The target is the calponin-homology (CH) domain of Dictyostelium discoideum fimbrin: LPVEEILLRWFNYHLAAAGSQRRVKNFSGDIKDSECYTILLKQIAPKDAGVETSALNISNLDQRAVKVLENADKLGCKKFLKPKDIVTGFQKLNLAFVANLFNTHP

The starting binder is a nanobody, numbered sequentially along its chain: EVQLVESGGGVVQPGGSLRLSCAASGFTFKYKKMYWYRQAAGIERELIATIGLEDLITYVDSVKGRFTISRDNSENTMYLQMNSLRAEDTGLYYCARRERLSGPEKYWGQGTLVTVSS

This is the structural model for those sequences.
Amino acid sequence: LPVEEILLRWFNYHLAAAGSQRRVKNFSGDIKDSECYTILLKQIAPKDAGVETSALNISNLDQRAVKVLENADKLGCKKFLKPKDIVTGFQKLNLAFVANLFNTHP
Amino acid sequence: EVQLVESGGGVVQPGGSLRLSCAASGFTFKYKKMYWYRQAAGIERELIATIGLEDLITYVDSVKGRFTISRDNSENTMYLQMNSLRAEDTGLYYCARRERLSGPEKYWGQGTLVTVSS
């Protein structure tokens, strides 16, 4: 399987386990609103890491994306992604970000 | 498709109480911040209460202490308990959900009418 397909299947596994009806088919348009990322990070985080779903209370998408990256940092993941990369759906960087999450929480 | 259906409106005397319900379908209710609005004759819809994730609840000053918003995520239902009702609370009550990227900015129900009269 291509790496992108493995990551999509992994992402969608966690979305389903969380009870979400959302599914991602790409790392561009489907991640722009930060909802799927917020759910994923909560699913993969240890309970004591302090990862929250509170980003979903925020309506401003740039601020949501800031919160996503704050949660990812609590998991020790690299912060090469900027909030704008999420909101604009920059596929190459989002794919690399998801790969990093997968490698640290297989 | 997103659907929001309000119920529980009716006619009540001043000082009385009503409990409104908002039944939601077509989305993952537990991951969405939800809103109650109302609209009196001649006035634009006004936000009155919000309920989000992680116990985030807000009220506008005119209803604080009298209205209580709650949700039951297992039933995909939001509630508004309205106590100490006044004539000024008369209006059409809507539940709402917001979306930024696709679809309408807000999804609305049809509304439920609350009339406070002697």

All structures and outcomes here are computed predictions, not measurements.

Problem: The first template is the starting binder, whose Thr28 hydrogen-bonds to target Gln21's backbone, while its Arg100 bonds to target Ser59's backbone and touches Leu61. Would changing threonine 28 to isoleucine and arginine 100 to tyrosine improve predicted binding?

Solution: Probably not; the candidate falls short. It has no reliable pose, and either mutation could be responsible.

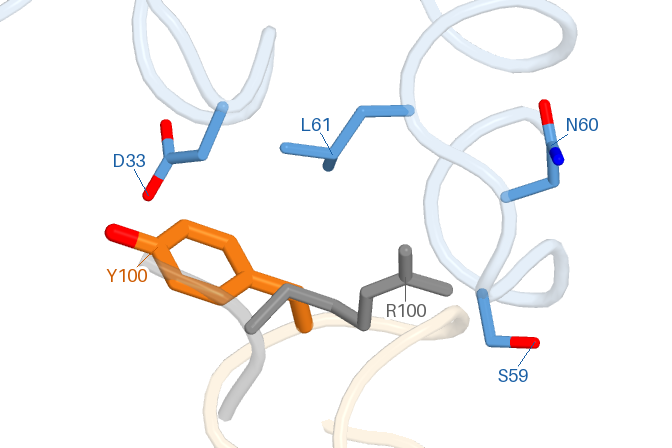
Arginine 100 (gray) to tyrosine (orange), overlaid on the template's pose, with target Asp33, Ser59 and Leu61 in blue. The close-ups each come from a single predicted structure, whose polar contacts are dashed; some don't hold up in repeat predictions, and the text doesn't count them.

Problem: Binder Lys33 hydrogen-bonds to target Asn57's backbone, and binder Glu54 to target Thr53. What does changing lysine 33 and glutamate 54 to phenylalanine do to the complex?

Solution: It is predicted to weaken it. No convincing pose emerges, perhaps because phenylalanine side chains can make neither bond.

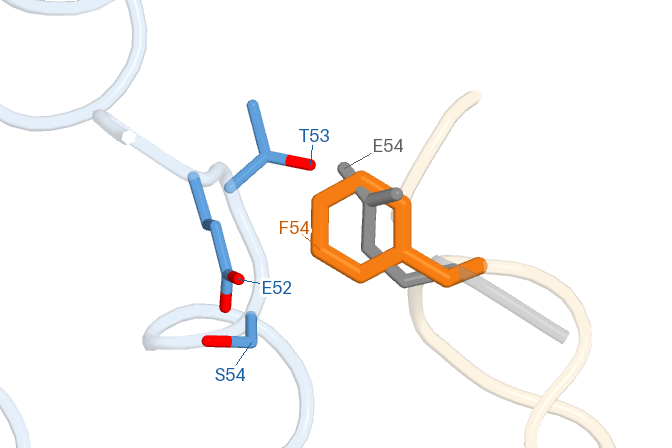
Glutamate 54 to phenylalanine, overlaid on the template's pose near target Glu52, Thr53 and Ser54.

Problem: Binder Tyr31 hydrogen-bonds to target Ala18's backbone and rests against Ser20, Ile39 and Leu56; binder Arg100 meets target Ser59 and Leu61. Should tyrosine 31 to arginine plus arginine 100 to glutamine enter affinity maturation?

Solution: No; the pair undermines predicted binding. Placement is uncertain, and losing the aromatic ring is only one possible cause.

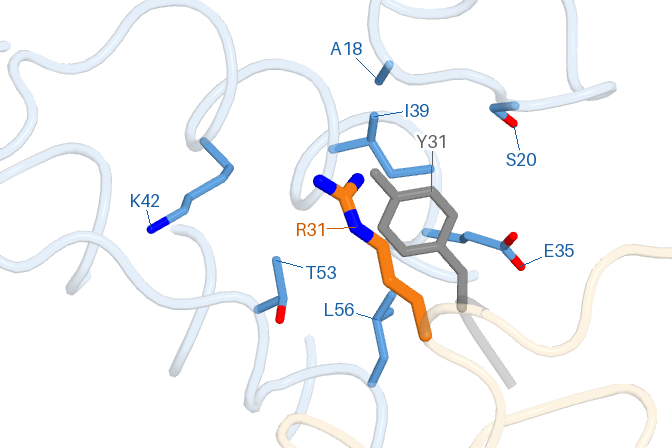
Tyrosine 31 to arginine, overlaid on the template's pose near target Ala18, Ile39 and Leu56.

Problem: Binder Lys30 hydrogen-bonds to target Ala18's backbone, and binder Leu101 lies against target Lys32, Asp33 and Leu61. Do lysine 30 to glutamine and leucine 101 to phenylalanine make the binder less effective?

Solution: Yes, according to the prediction. Without a dependable pose, contacts cannot explain why.

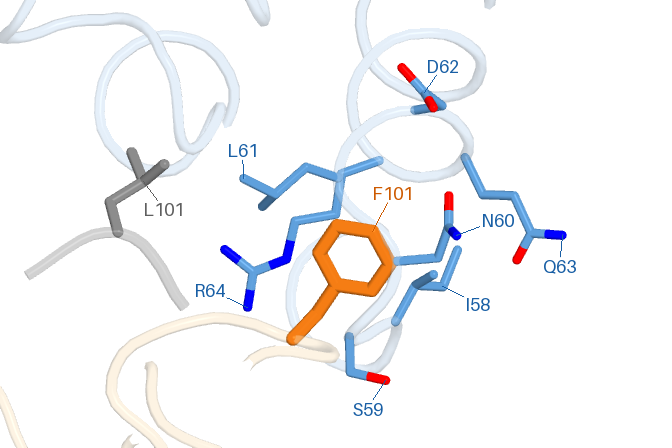
Leucine 101 to phenylalanine, overlaid on the template's pose near target Ser59, Leu61 and Arg64.

Problem: Binder Leu53 touches target Thr53 and Leu56, and its backbone hydrogen-bonds to target Asn57. Does leucine 53 to tyrosine tighten or loosen the modelled complex?

Solution: It loosens it. The new contacts are uncertain, but tyrosine may be too bulky here.

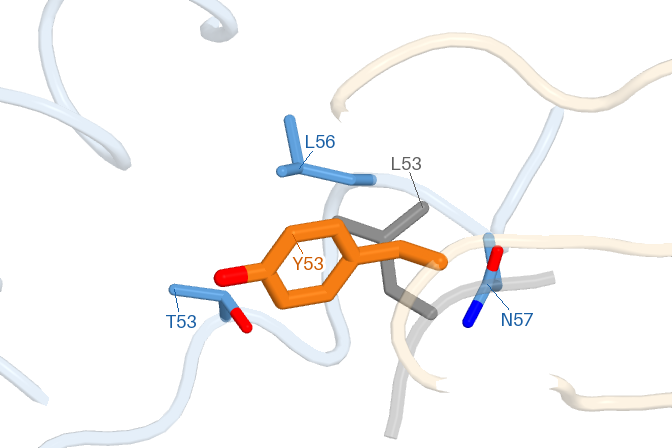
Leucine 53 to tyrosine, beside target Thr53, Leu56 and Asn57.

Problem: Binder Leu53 sits against target Thr53 and Leu56, while the binder's own Leu56 touches target Asn57. Do leucine 53 to valine and leucine 56 to proline strengthen or weaken the complex?

Solution: They are expected to weaken it. No trustworthy pose results; proline might distort the CDR2 loop, but its effect is not isolated.

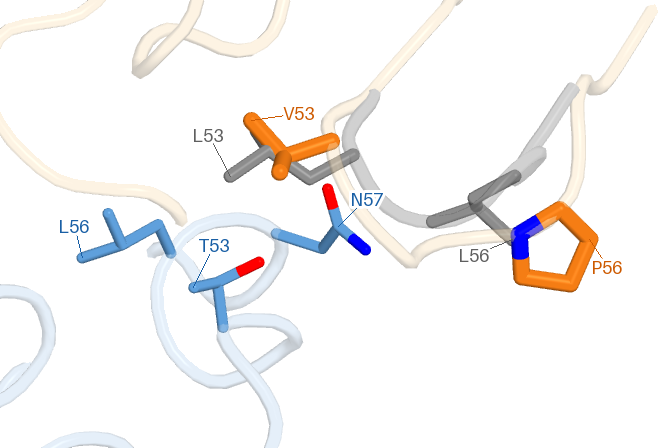
Leucine 53 to valine and leucine 56 to proline, overlaid on the template's pose near target Thr53, Leu56 and Asn57.

Problem: Binder Leu56, in CDR2, rests against target Asn57. If built, would a candidate changing leucine 56 to aspartate outbind the template?

Solution: Most likely yes, the model predicts, and it becomes the template. Asp56 still touches target Asn57, whose amide may prefer a small polar neighbour.

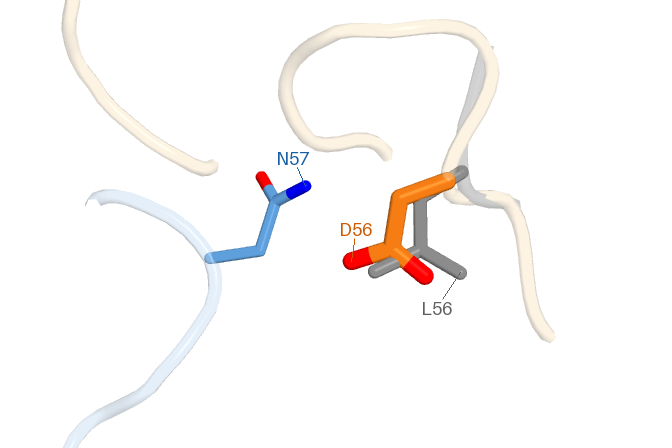
Leucine 56 to aspartate, beside target Asn57.

Problem: In this template, Arg100 of CDR3 only grazes target Asp33. What does arginine 100 to proline do to the strength of the complex?

Solution: It strengthens the predicted complex and is carried forward. Pro100 settles against target Leu61 and Arg64. Its ring probably supplies compact nonpolar contact and stiffens the loop.

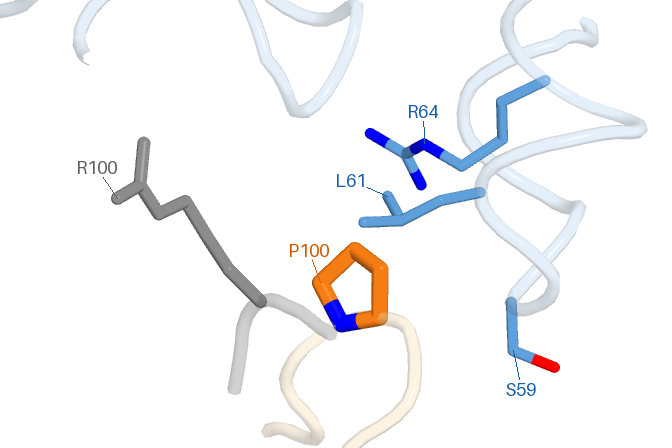
Arginine 100 to proline, with the old binder overlaid on the new pose, near target Ser59, Leu61 and Arg64.

Problem: Binder Lys30 hydrogen-bonds to target Ala18's backbone; binder Leu53 now touches target Leu56 and keeps its backbone bond to Asn57. Should lysine 30 to methionine plus leucine 53 to valine enter affinity maturation?

Solution: Yes; predicted binding improves, and both join the template. Met30 makes no lasting contact, while Val53 keeps leucine's contacts and adds target Thr53. Valine may fit more snugly, though neither mutation can be credited alone.

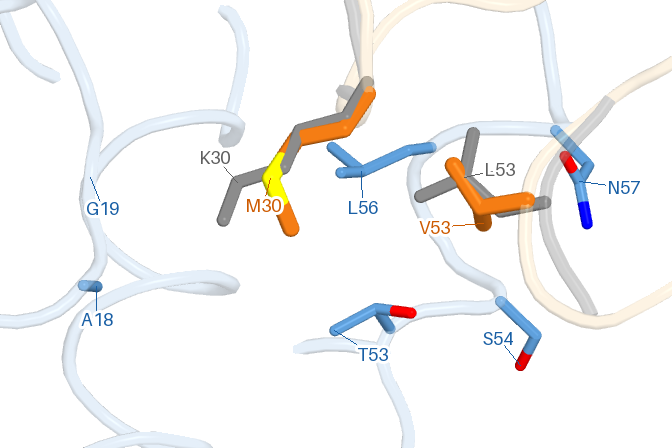
Lysine 30 to methionine and leucine 53 to valine, with target Ala18, Thr53, Leu56 and Asn57.

Problem: Binder Glu54 hydrogen-bonds to the side chain and backbone of target Thr53 and lies against the target's like-charged Glu52. Does glutamate 54 to leucine make the binder less effective?

Solution: Yes, far less effective in the model. The candidate cannot be placed reliably. Glutamate's hydrogen bonds apparently outweigh any charge repulsion.

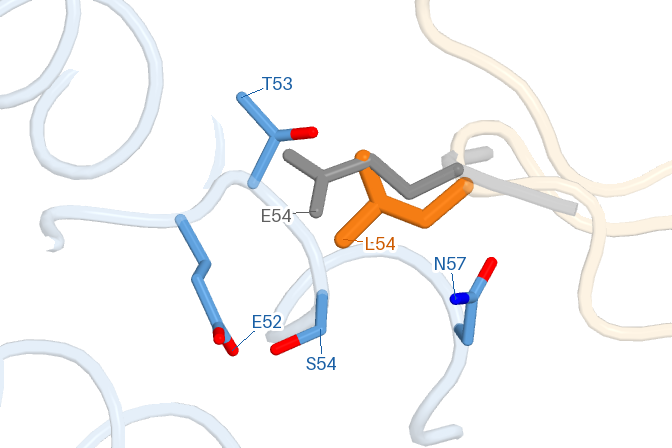
Glutamate 54 to leucine, overlaid on the template's pose near target Glu52 and Thr53.

Problem: Binder Tyr31, in CDR1, bonds to target Ala18's backbone and covers Ser20, Ile39 and Leu56. Does tyrosine 31 to arginine alone tighten or loosen the modelled complex?

Solution: It loosens it greatly, leaving no credible pose. A flexible, charged side chain probably cannot replace an aromatic ring on this largely nonpolar patch.

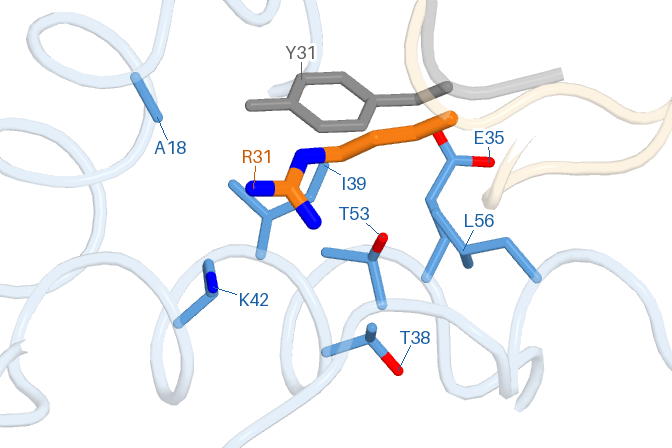
Tyrosine 31 to arginine, overlaid on the template's pose near target Ala18, Ile39 and Leu56.

Problem: Binder Thr28 touches target Ser20 and hydrogen-bonds to target Gln21's backbone. Does threonine 28 to glutamine strengthen or weaken the complex?

Solution: It weakens the predicted complex sharply. Gln28 bonds to both the backbone and side chain of target Gln21, but the Ser20 contact disappears, as does binder Phe27's backbone bond to Gln21. The longer side chain may push CDR1 out of position.

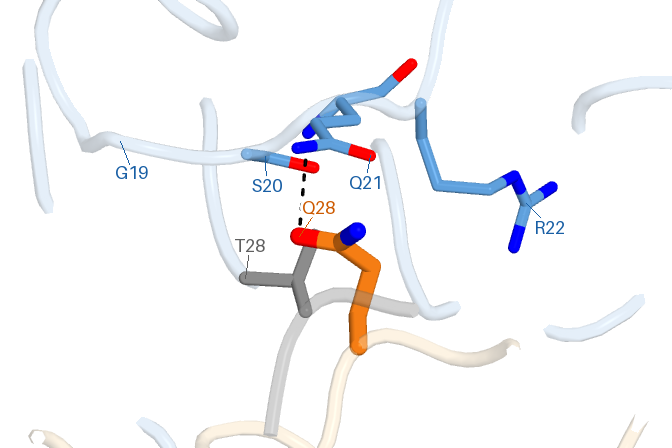
Threonine 28 to glutamine, beside target Ser20 and Gln21.

Problem: Binder Val53 contacts target Thr53, Leu56 and Asn57, and binder Pro100 contacts target Leu61 and Arg64. Would changing valine 53 to isoleucine and proline 100 to phenylalanine beat the template?

Solution: Probably not; predicted binding falls far short. Ile53 keeps valine's contacts, whereas Phe100 leaves Leu61 and Arg64 for target Asp33. Binder Glu54 and Glu99 also shed their close acidic neighbours, which does not rescue the candidate. Losing proline seems the likelier cause, though isoleucine may contribute.

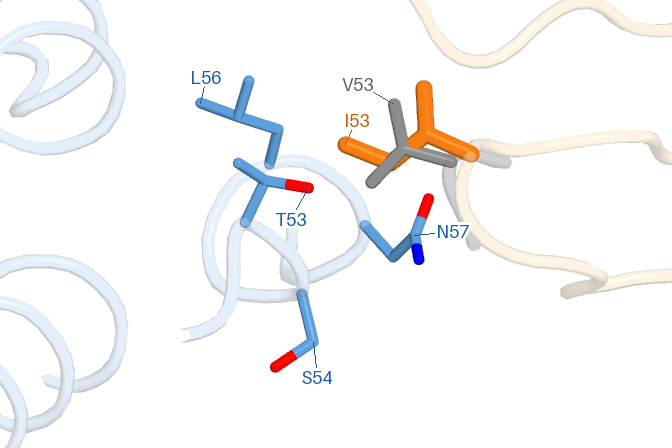
Valine 53 to isoleucine, beside target Thr53, Leu56 and Asn57.

Problem: Binder Lys33, in CDR1, lies along target Asn57 and hydrogen-bonds to its backbone. What does lysine 33 to serine do to the complex?

Solution: It greatly weakens the computed complex. Ser33 bonds to Asn57's side chain instead and loses the packing, while binder Glu99 no longer sits close to target Asp33. Lysine's reach probably matters.

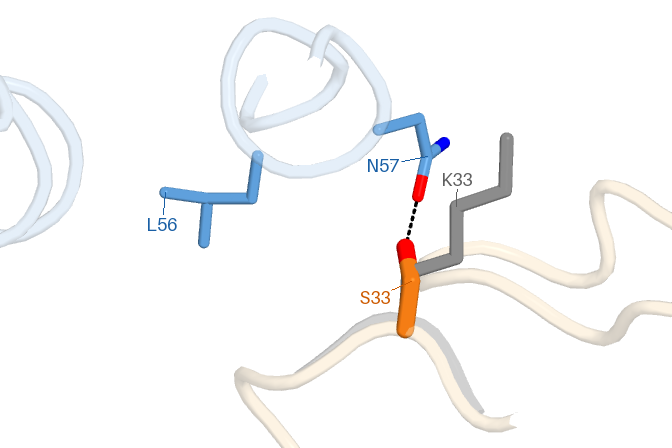
Lysine 33 to serine, beside target Leu56 and Asn57.

Problem: Binder Gly52, in CDR2, just brushes target Asn57. Should glycine 52 to lysine enter affinity maturation?

Solution: No; predicted binding drops steeply. Binder Lys52 and Val53 now press against Asn57, but binder Asp56 loses that contact and binder Thr28 loses target Ser20. The added bulk may shift the whole binder.

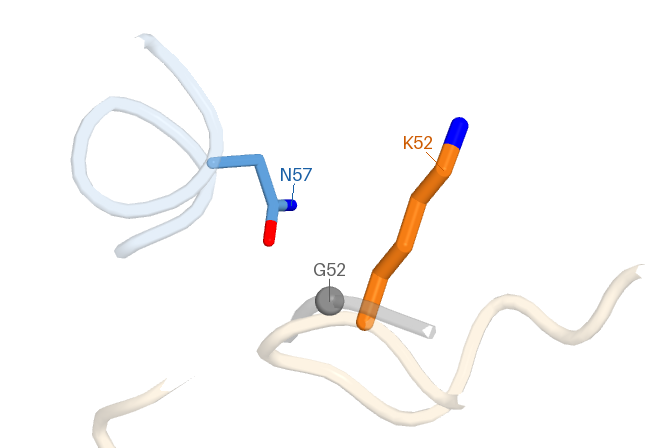
Glycine 52 to lysine, beside target Asn57.

Problem: Binder Pro100 rests against target Leu61 and Arg64. Does proline 100 to aspartate make the binder less effective?

Solution: Yes, it is predicted to bind less well. Asp100 only skims both residues, suggesting that proline's shape matters more than a charge complementary to Arg64.

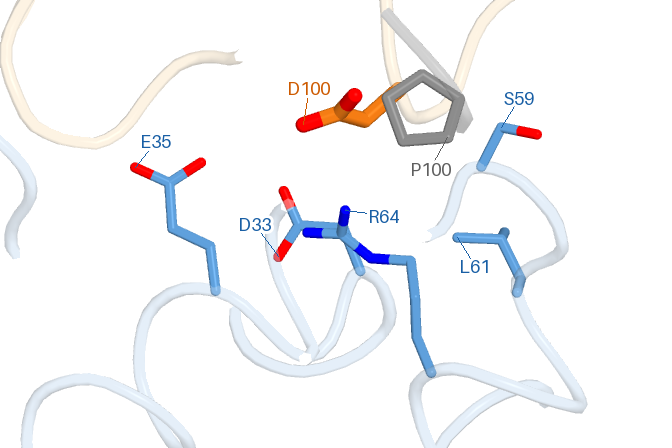
Proline 100 to aspartate, near target Asp33, Leu61 and Arg64.

The best design combines lysine 30 to methionine, leucine 53 to valine, leucine 56 to aspartate and arginine 100 to proline. It is predicted to bind far better than the start, with moderate confidence in its interface.

Its sequence is: EVQLVESGGGVVQPGGSLRLSCAASGFTFMYKKMYWYRQAAGIERELIATIGVEDDITYVDSVKGRFTISRDNSENTMYLQMNSLRAEDTGLYYCARREPLSGPEKYWGQGTLVTVSS

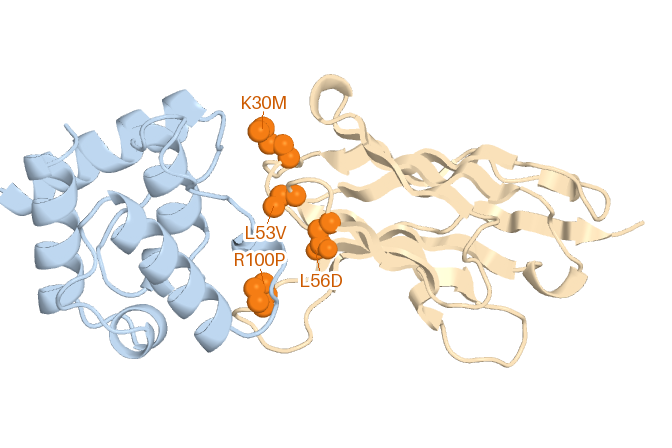
The final complex, with the target pale blue, the binder pale orange and the mutated side chains as orange spheres.

Against this target, the predictions favor a CDR1 with small, polar Thr28 beside target Ser20 and Gln21, aromatic Tyr31 over target Ile39 and Leu56, and long Lys33 reaching target Asn57's backbone. Binder Lys32 forms a salt bridge with target Glu35 but was never varied, and position 30 seems to need no direct contact.

In CDR2, they favor tiny Gly52, compact nonpolar Val53, Glu54 hydrogen-bonding to target Thr53, and polar Asp56 beside target Asn57. In CDR3, they favor rigid Pro100 against target Leu61 and Arg64, with the binder's aliphatic Leu101 alongside. Support for Val53 and Leu101 comes from paired mutations, so it is less certain.

The predictions argue against adding bulk at binder positions 28, 52 and 53, replacing the ring at 31 or 100, shortening Lys33, or giving up Glu54's hydrogen bonds to relieve a like-charge pairing.